Target: aminoglycoside phosphotransferase from Actinomycetes: MGIIDWDFARPAPRLHDVAYALEYVAPFRDDAECLRWLRYPAPPDRRARVEDFRSACGLDSTVGLVDAVIARQQDNADLVRRLAEQGVEPQATWAADGLLSELGNRIDWSKSHRHLVE

Starting nanobody binder, numbered sequentially like the target: QVQLQESGGGLVQAGGSLRLSCTYSGQLSSFEVLGWFRQAPGKERETVATILRLLGSTQYADAVKGRFTISRDNAKDTVYLEMNSLKPEDTAVYYCASGSVFRPPSNYENWGQGTQVTVSS

The predicted pose of the binder on its target:
Amino acid sequence: MGIIDWDFARPAPRLHDVAYALEYVAPFRDDAECLRWLRYPAPPDRRARVEDFRSACGLDSTVGLVDAVIARQQDNADLVRRLAEQGVEPQATWAADGLLSELGNRIDWSKSHRHLVE
Amino acid sequence: QVQLQESGGGLVQAGGSLRLSCTYSGQLSSFEVLGWFRQAPGKERETVATILRLLGSTQYADAVKGRFTISRDNAKDTVYLEMNSLKPEDTAVYYCASGSVFRPPSNYENWGQGTQVTVSS
């Protein structure tokens, strides 16, 4: 998935690119990771953050965004798995070191914590 | 947006050592990989080493294995490259970069301005 370039005039961002950014903005990570590794000062208010993101992106609603994030998480885990099976580095080494398990945990978190975001 | 700033470059004799540092700031949740790259004059930029920020898993280019060590200090938002047994062919501008685990390192999203490392024979 590519980077959204906000500095140039162009068509509205695709849902897939919005979902990519939203996964990290909300974020779709558990509170322990947010506090310890992402350096949040307190557990994030994901509903408020998603609304701020919606407004900044010029979107009319948040309908379907959580499902889009989960679908993208699944696609990305599948991509890493395929690259690792093909021996592509660094993904093969990272998968062996636990990346695929971590990506699975993120998907599971997202599915079980929709209520914190919607 | 993540901002990256390298430091620690300089002139060193062959066989010597240098330690590069890269501090990063900004939206950390979107950047899971940190890496060092280098570009010698007239050559393409190449991967030197990568590290997963949270898991700590590392990967090295063959040319630097056993000589260079990448590490991170997540509390200080810093990644390091310890370079030992330096050779003249290690002479290059070294860049810190960050990006996603889902892309090849060559396509990382954020890059520092670089720091010169010069290894004299």

All structures and effects here come from comparing computed predictions, and none is measured.

## Round 1

Q: In the binder's CDR1, Leu28 grazes target Leu38 and Arg39, Ser30 rests on target Tyr24, and Glu32 forms salt bridges with target Arg29 and Arg106. What does L28R+S30L+E32Q do?

A: It is predicted to be severely damaging, leaving no reliable binding mode. Removing a negative charge and adding a positive one probably suits this arginine-rich patch poorly.

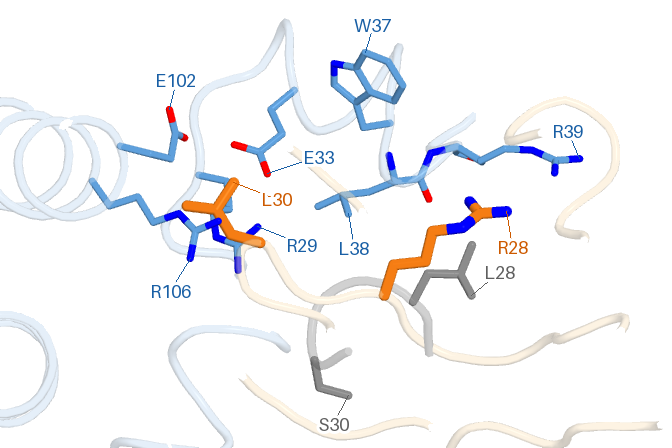
S30L and L28R are overlaid on the earlier pose near target Arg29, Leu38 and Arg39, with old side chains gray, new ones orange and target residues blue. Dashes in these pictures mark polar contacts in a single prediction; the text goes by what most predictions agree on, which may be fewer bonds.

## Round 2

Q: Binder Thr50 brushes target Trp94, Leu55 lies against target Gly98 and Leu99, and Ser100 has no lasting partner. How does T50A+L55P+S100Y fare?

A: The set is predicted to be highly damaging, and the complex becomes uncertain. Proline may distort CDR2 while giving up leucine's hydrophobic contact.

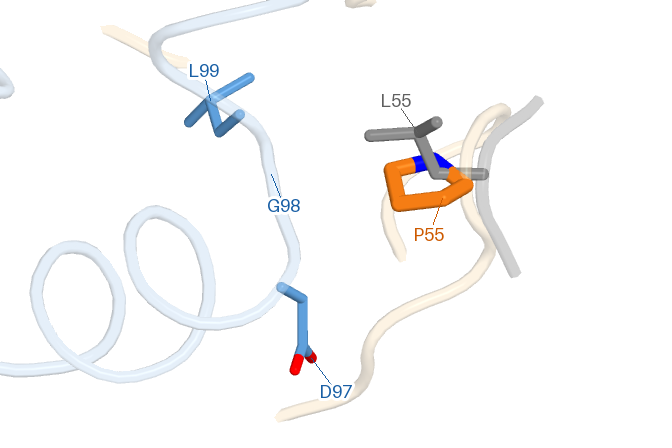
L55P is shown beside target Asp97, Gly98 and Leu99.

## Round 3

Q: Besides Glu32's salt bridges, the binder uses Val101 of CDR3 to contact target Trp94 and Leu99 and, by a backbone hydrogen bond, Gln91, which binder Arg103 skims. What about E32L+V101G+R103L?

A: This is predicted to be very damaging, with no dependable placement. Losing both the acid and valine's hydrophobic surface could explain it.

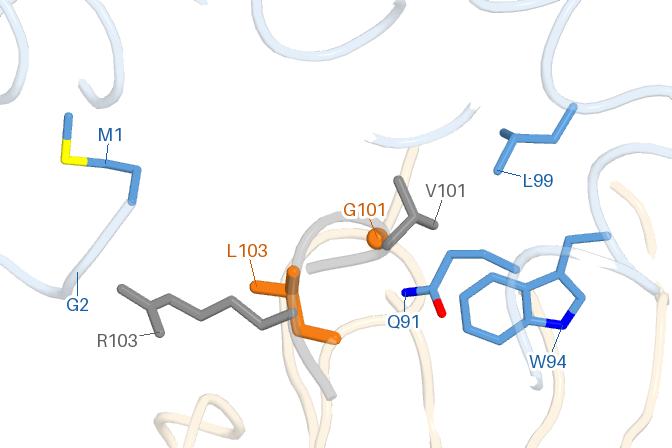
V101G and R103L are overlaid on the earlier pose near target Gln91, Trp94 and Leu99.

## Round 4

Q: Binder Leu28 and Arg103 touch the target only lightly, while Val101 meets target Trp94 and Leu99. What follows from L28Q+V101I+R103F?

A: The trio is predicted to be tolerated, and the starting design remains the running best. Gln28 reaches target Tyr40 and Arg49, Ile101 adds target Leu103, and Phe103 meets target Tyr20. Losses seem to offset these gains: the hydrogen bond to target Gln91 goes, as do contacts from binder Ser29 and Pro105.

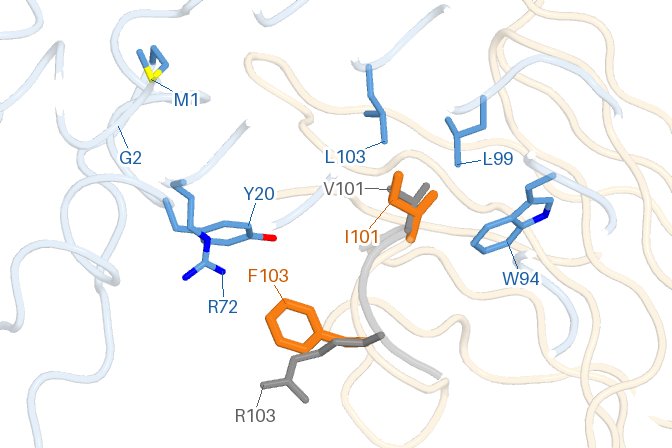
V101I and R103F appear with target Tyr20, Trp94, Leu99 and Leu103.

## Round 5

Q: Binder Ser30 touches target Tyr24, Ser57 hydrogen-bonds to target Asp97, and Val101 lies against target Trp94. How does S30K+S57V+V101I turn out?

A: It is predicted to be strongly damaging, and no credible pose emerges. Ile101 was accommodated in round 4, so suspicion falls on the long lysine or on Val57, which lacks serine's hydroxyl.

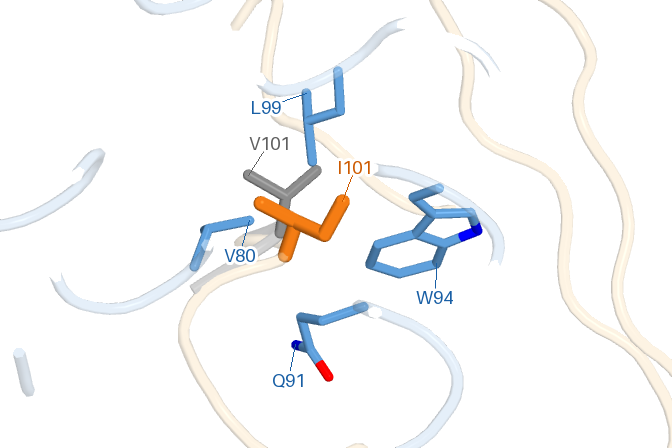
V101I is overlaid on the earlier pose near target Val80, Trp94 and Leu99.

## Round 6

Q: Binder Ser29 hydrogen-bonds to target Tyr24 and Arg29, Phe102 nestles against target Asn76, Val80 and Leu103, and Pro105 meets target Pro90. What comes of S29R+F102P+P105F?

A: The combination is predicted to be severely damaging, with the binding mode unresolved. Moving a proline may reshape CDR3, and the aromatic ring at 102 is lost too.

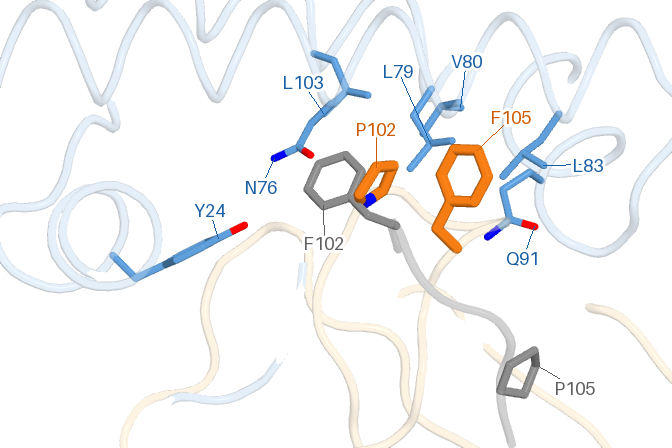
P105F and F102P are overlaid on the earlier pose near target Asn76, Val80 and Leu103.

## Round 7

Q: Binder Val33 touches target Trp94, Arg53 hydrogen-bonds to the backbone of target Trp37, and Gln59 sits against target Glu89 and Pro90. What does V33L+R53F+Q59E bring?

A: These swaps are predicted to be highly damaging, yielding no trustworthy complex. Glu59 might repel target Glu89, and Leu33 might crowd the tryptophan.

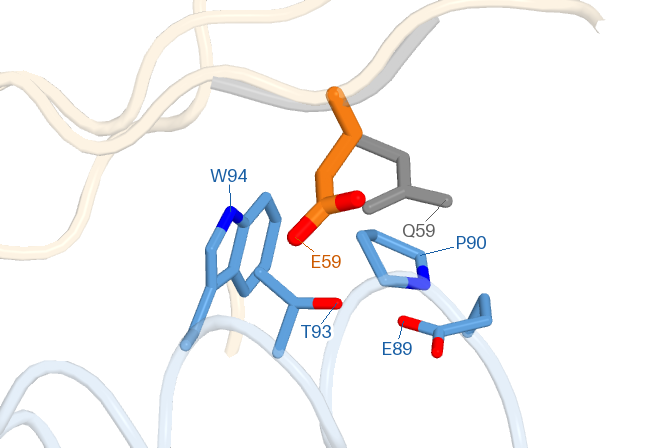
Q59E is overlaid on the earlier pose near target Glu89 and Pro90.

## Round 8

Q: Binder Leu52 and Val101 both contact target Trp94, while Glu109 grazes target Tyr20. What happens with L52M+V101I+E109R?

A: The result is predicted to be very damaging, and the binder's placement is uncertain. Given round 4, methionine's different shape or the charge reversal seems likelier to be responsible than Ile101.

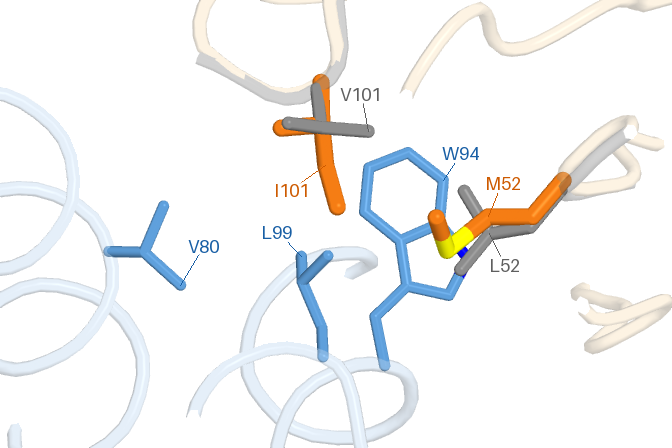
V101I and L52M are overlaid on the earlier pose near target Trp94 and Leu99.

## Round 9

Q: Binder Leu28 skims target Leu38 and Arg39, Arg53 bonds to the backbone of target Trp37, and Pro104 has no regular partner. How does L28I+R53L+P104L compare?

A: It is predicted to be advantageous and becomes the running best. Leu53 lies against target Trp37, while Ile28 and Leu104 make only glancing contacts. Binder Ser29 and Ser30 leave target Tyr24 and hydrogen-bond to target Glu33. Hydrophobic contact with the tryptophan may help, although no swap is tested alone.

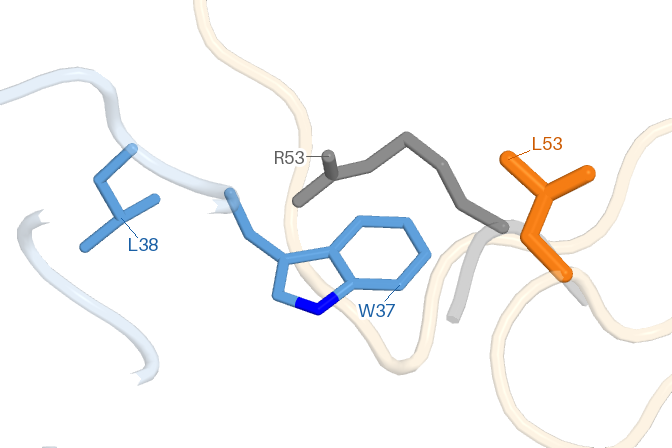
R53L is shown with target Trp37 and Leu38.

## Round 10

Q: Binder Ser29 now bonds to target Glu33, Leu52 contacts target Trp94, and Thr58 brushes target Thr93. What is the effect of S29T+L52F+T58I?

A: This set is predicted to be strongly damaging. Thr29 trades its hydrogen bond for contact with target Leu38, and Ile58 loses touch. Phe52 reaches target Leu99, but binder Leu55 loses that contact, suggesting that the ring displaces its neighbour.

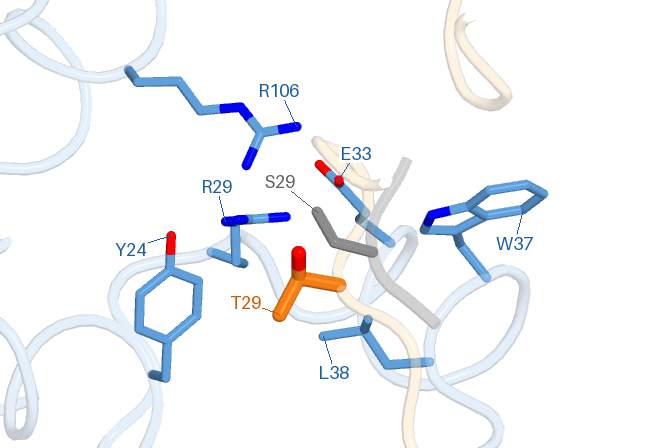
S29T appears with target Arg29, Glu33 and Leu38.

## Round 11

Q: Binder Ser30 bonds to target Glu33, Leu55 covers target Asp97 to Leu99, and Ser57 bonds to target Asp97. What does S30H+L55Y+S57P do?

A: It is predicted to be severely damaging, with no convincing pose. Both hydrogen-bonding serines disappear, and the incoming rings may fit poorly.

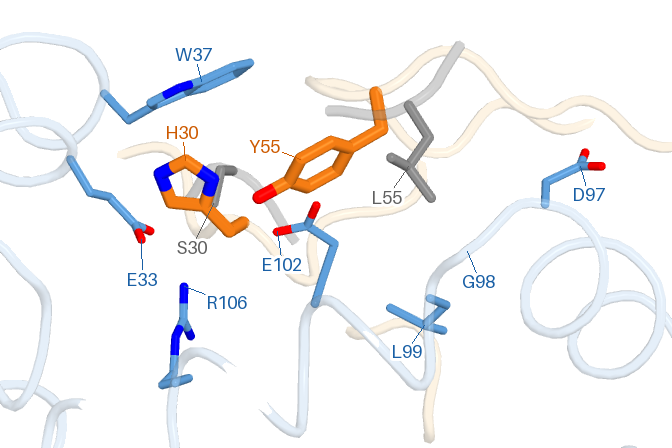
L55Y and S30H are overlaid on the earlier pose near target Glu33, Trp37 and Leu99.

## Round 12

Q: Binder Ser29 bonds to target Glu33, while Leu52 and Leu55 contact target Trp94 and Leu99 respectively. How does S29A+L52K+L55Y fare?

A: The trio is predicted to be highly damaging and gives no reliable complex. Alanine drops a hydroxyl, and lysine probably brings charge into a hydrophobic patch.

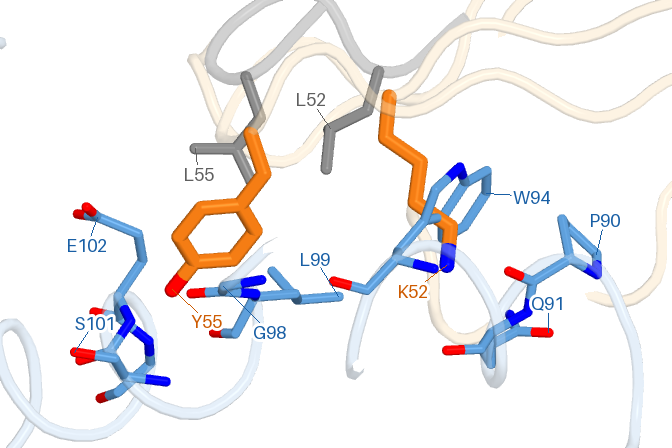
L55Y and L52K are overlaid on the earlier pose near target Trp94, Gly98 and Leu99.

## Round 13

Q: Binder Phe31 contacts target Leu99, Glu102, Leu103 and Arg106, Leu54 touches target Glu102, and the backbone of Arg103 bonds to target Gln91. What about F31L+L54R+R103Q?

A: Together they are predicted to be advantageous, making a new running best. Arg54 lies along target Trp37 and forms salt bridges with target Glu33 and Glu102, plausibly outweighing repulsion from target Arg106. Gln103 keeps the backbone bond, while binder Leu31 and Ser30 lose contacts. Binder Glu32 regains target Arg106, and framework Asn74 engages target Trp37 and Arg39, so the credit may be shared.

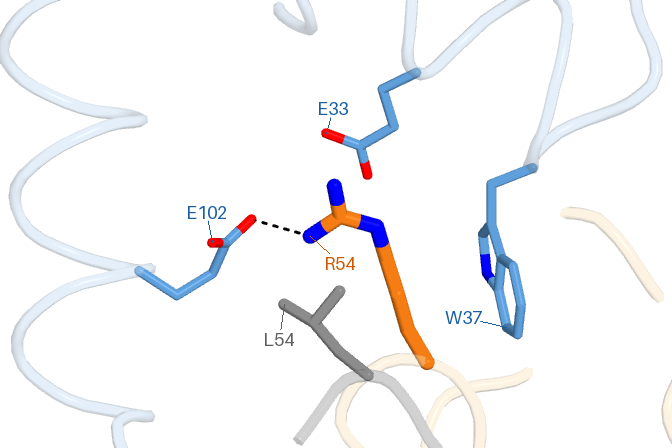
L54R is shown with target Glu33, Trp37 and Glu102.

## Round 14

Q: Binder Val33 and Val101 touch target Trp94, Val101 also meets target Gln91 and Leu99, and Glu109 has no consistent partner. What follows from V33A+V101P+E109D?

A: The change is predicted to be tolerated, and the running best stands. Ala33 still reaches target Trp94; Pro101 loses it but keeps the other partners. A new backbone bond from binder Ser57 to that tryptophan may offset binder Phe102 slipping off target Val80 and Leu103.

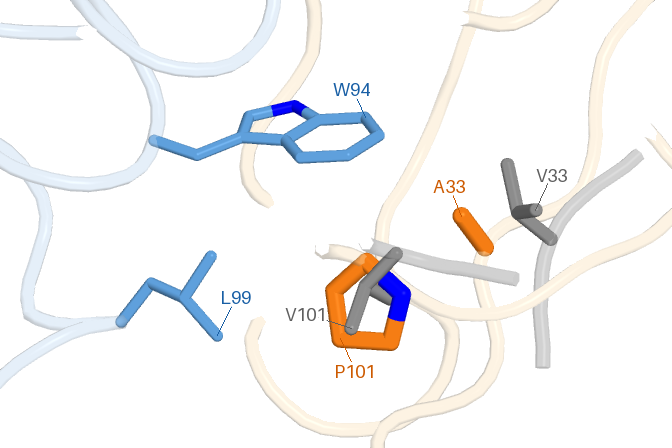
V101P and V33A appear beside target Trp94 and Leu99.

## Round 15

Q: Binder Ser57 bonds to target Asp97, Thr58 lightly touches target Thr93, Trp94 and Asp97, and Tyr108 grazes target Trp94. What comes of S57F+T58M+Y108F?

A: It is predicted to be very damaging, leaving the pose in doubt. As in rounds 5 and 11, the hydroxyl at 57 is gone, a likely contributor.

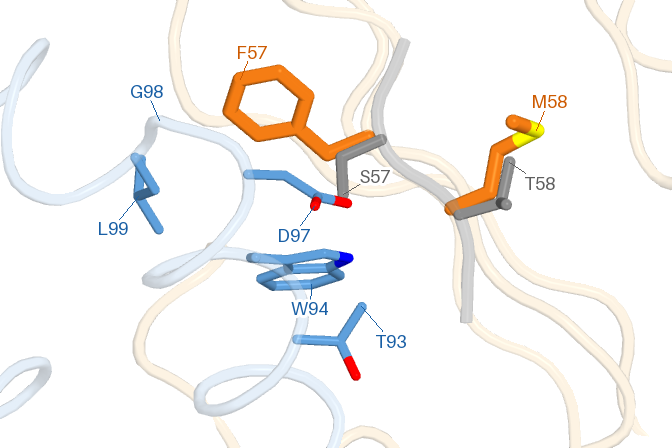
S57F and T58M are overlaid on the earlier pose near target Thr93, Trp94 and Asp97.

## Round 16

Q: Binder Thr58 skims the target near Asp97, Leu104 brushes target Val88 and Gln91, and Pro105 rests on target Pro90. How does T58E+L104F+P105N turn out?

A: These swaps are predicted to be strongly damaging. Phe104 gains contact with target Leu79, Leu83 and Gln91, but Asn105 detaches and the backbone bonds to Gln91 vanish, suggesting that CDR3 shifts. Glu58 also puts an acid near target Asp97.

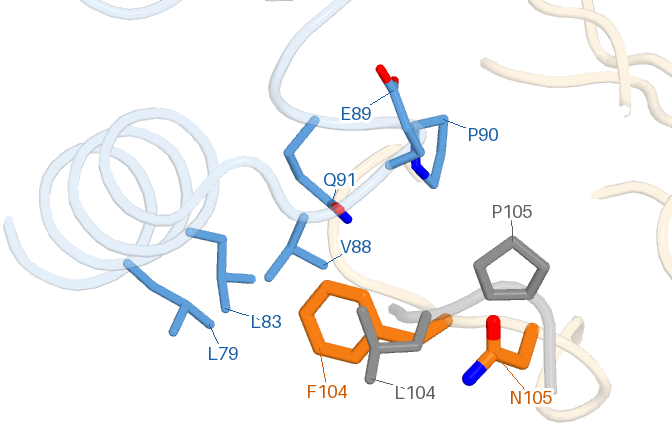
L104F and P105N are shown with target Leu79, Leu83, Pro90 and Gln91.

## Round 17

Q: Binder Gln59 contacts target Glu89, Pro90 and Thr93, Phe102 meets target Asn76, Val80 and Leu103, and Glu109 remains unengaged. What does Q59E+F102V+E109L bring?

A: The set is predicted to be damaging. Glu59 sits near the like charge of target Glu89, Val102 touches target Leu79 but loses Val80 and Leu103, and Leu109 finds no partner. Repulsion and a less well filled pocket probably both contribute.

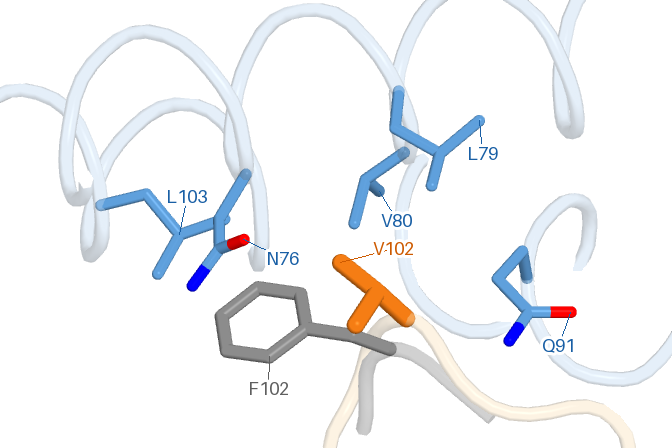
F102V appears with target Asn76, Leu79, Val80 and Leu103.

## What the predictions favor

The overall best comes from round 13 and carries L28I+F31L+R53L+L54R+R103Q+P104L. It is predicted to be much better than the start, with a confidently modelled interface.

Final sequence: QVQLQESGGGLVQAGGSLRLSCTYSGQISSLEVLGWFRQAPGKERETVATILLRLGSTQYADAVKGRFTISRDNAKDTVYLEMNSLKPEDTAVYYCASGSVFQLPSNYENWGQGTQVTVSS

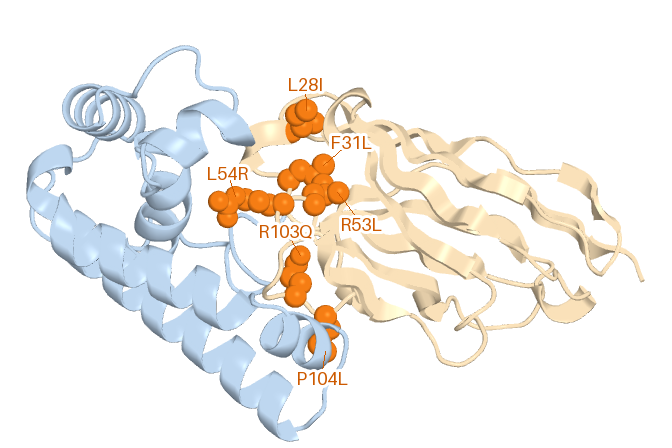
The whole final complex shows the target in pale blue, the binder in pale orange and the side chains that differ from the start as orange spheres.

The predictions favor hydrophobic side chains of modest size around target Trp94 and Leu99, supplied by binder Val33, Leu52, Leu55 and Val101. They also favor an aromatic ring at binder 102 against target Val80 and Leu103, and a CDR3 that keeps Pro105 on target Pro90 and its backbone bonded to target Gln91.

Around this core, the favored pairings are binder Arg54 with target Glu33 and Glu102, binder Glu32 with target Arg106, binder Asp77 with target Arg39, and the small hydroxyl of binder Ser57 with target Asp97. Neutral Gln59 suits the spot beside target Glu89.

The predictions argue against removing the acid at binder 32, adding one at 58 or 59, enlarging the serines at 29, 30 and 57, or replacing the leucines at 52 and 55. Because the swaps always come in groups, each of these preferences is an inference.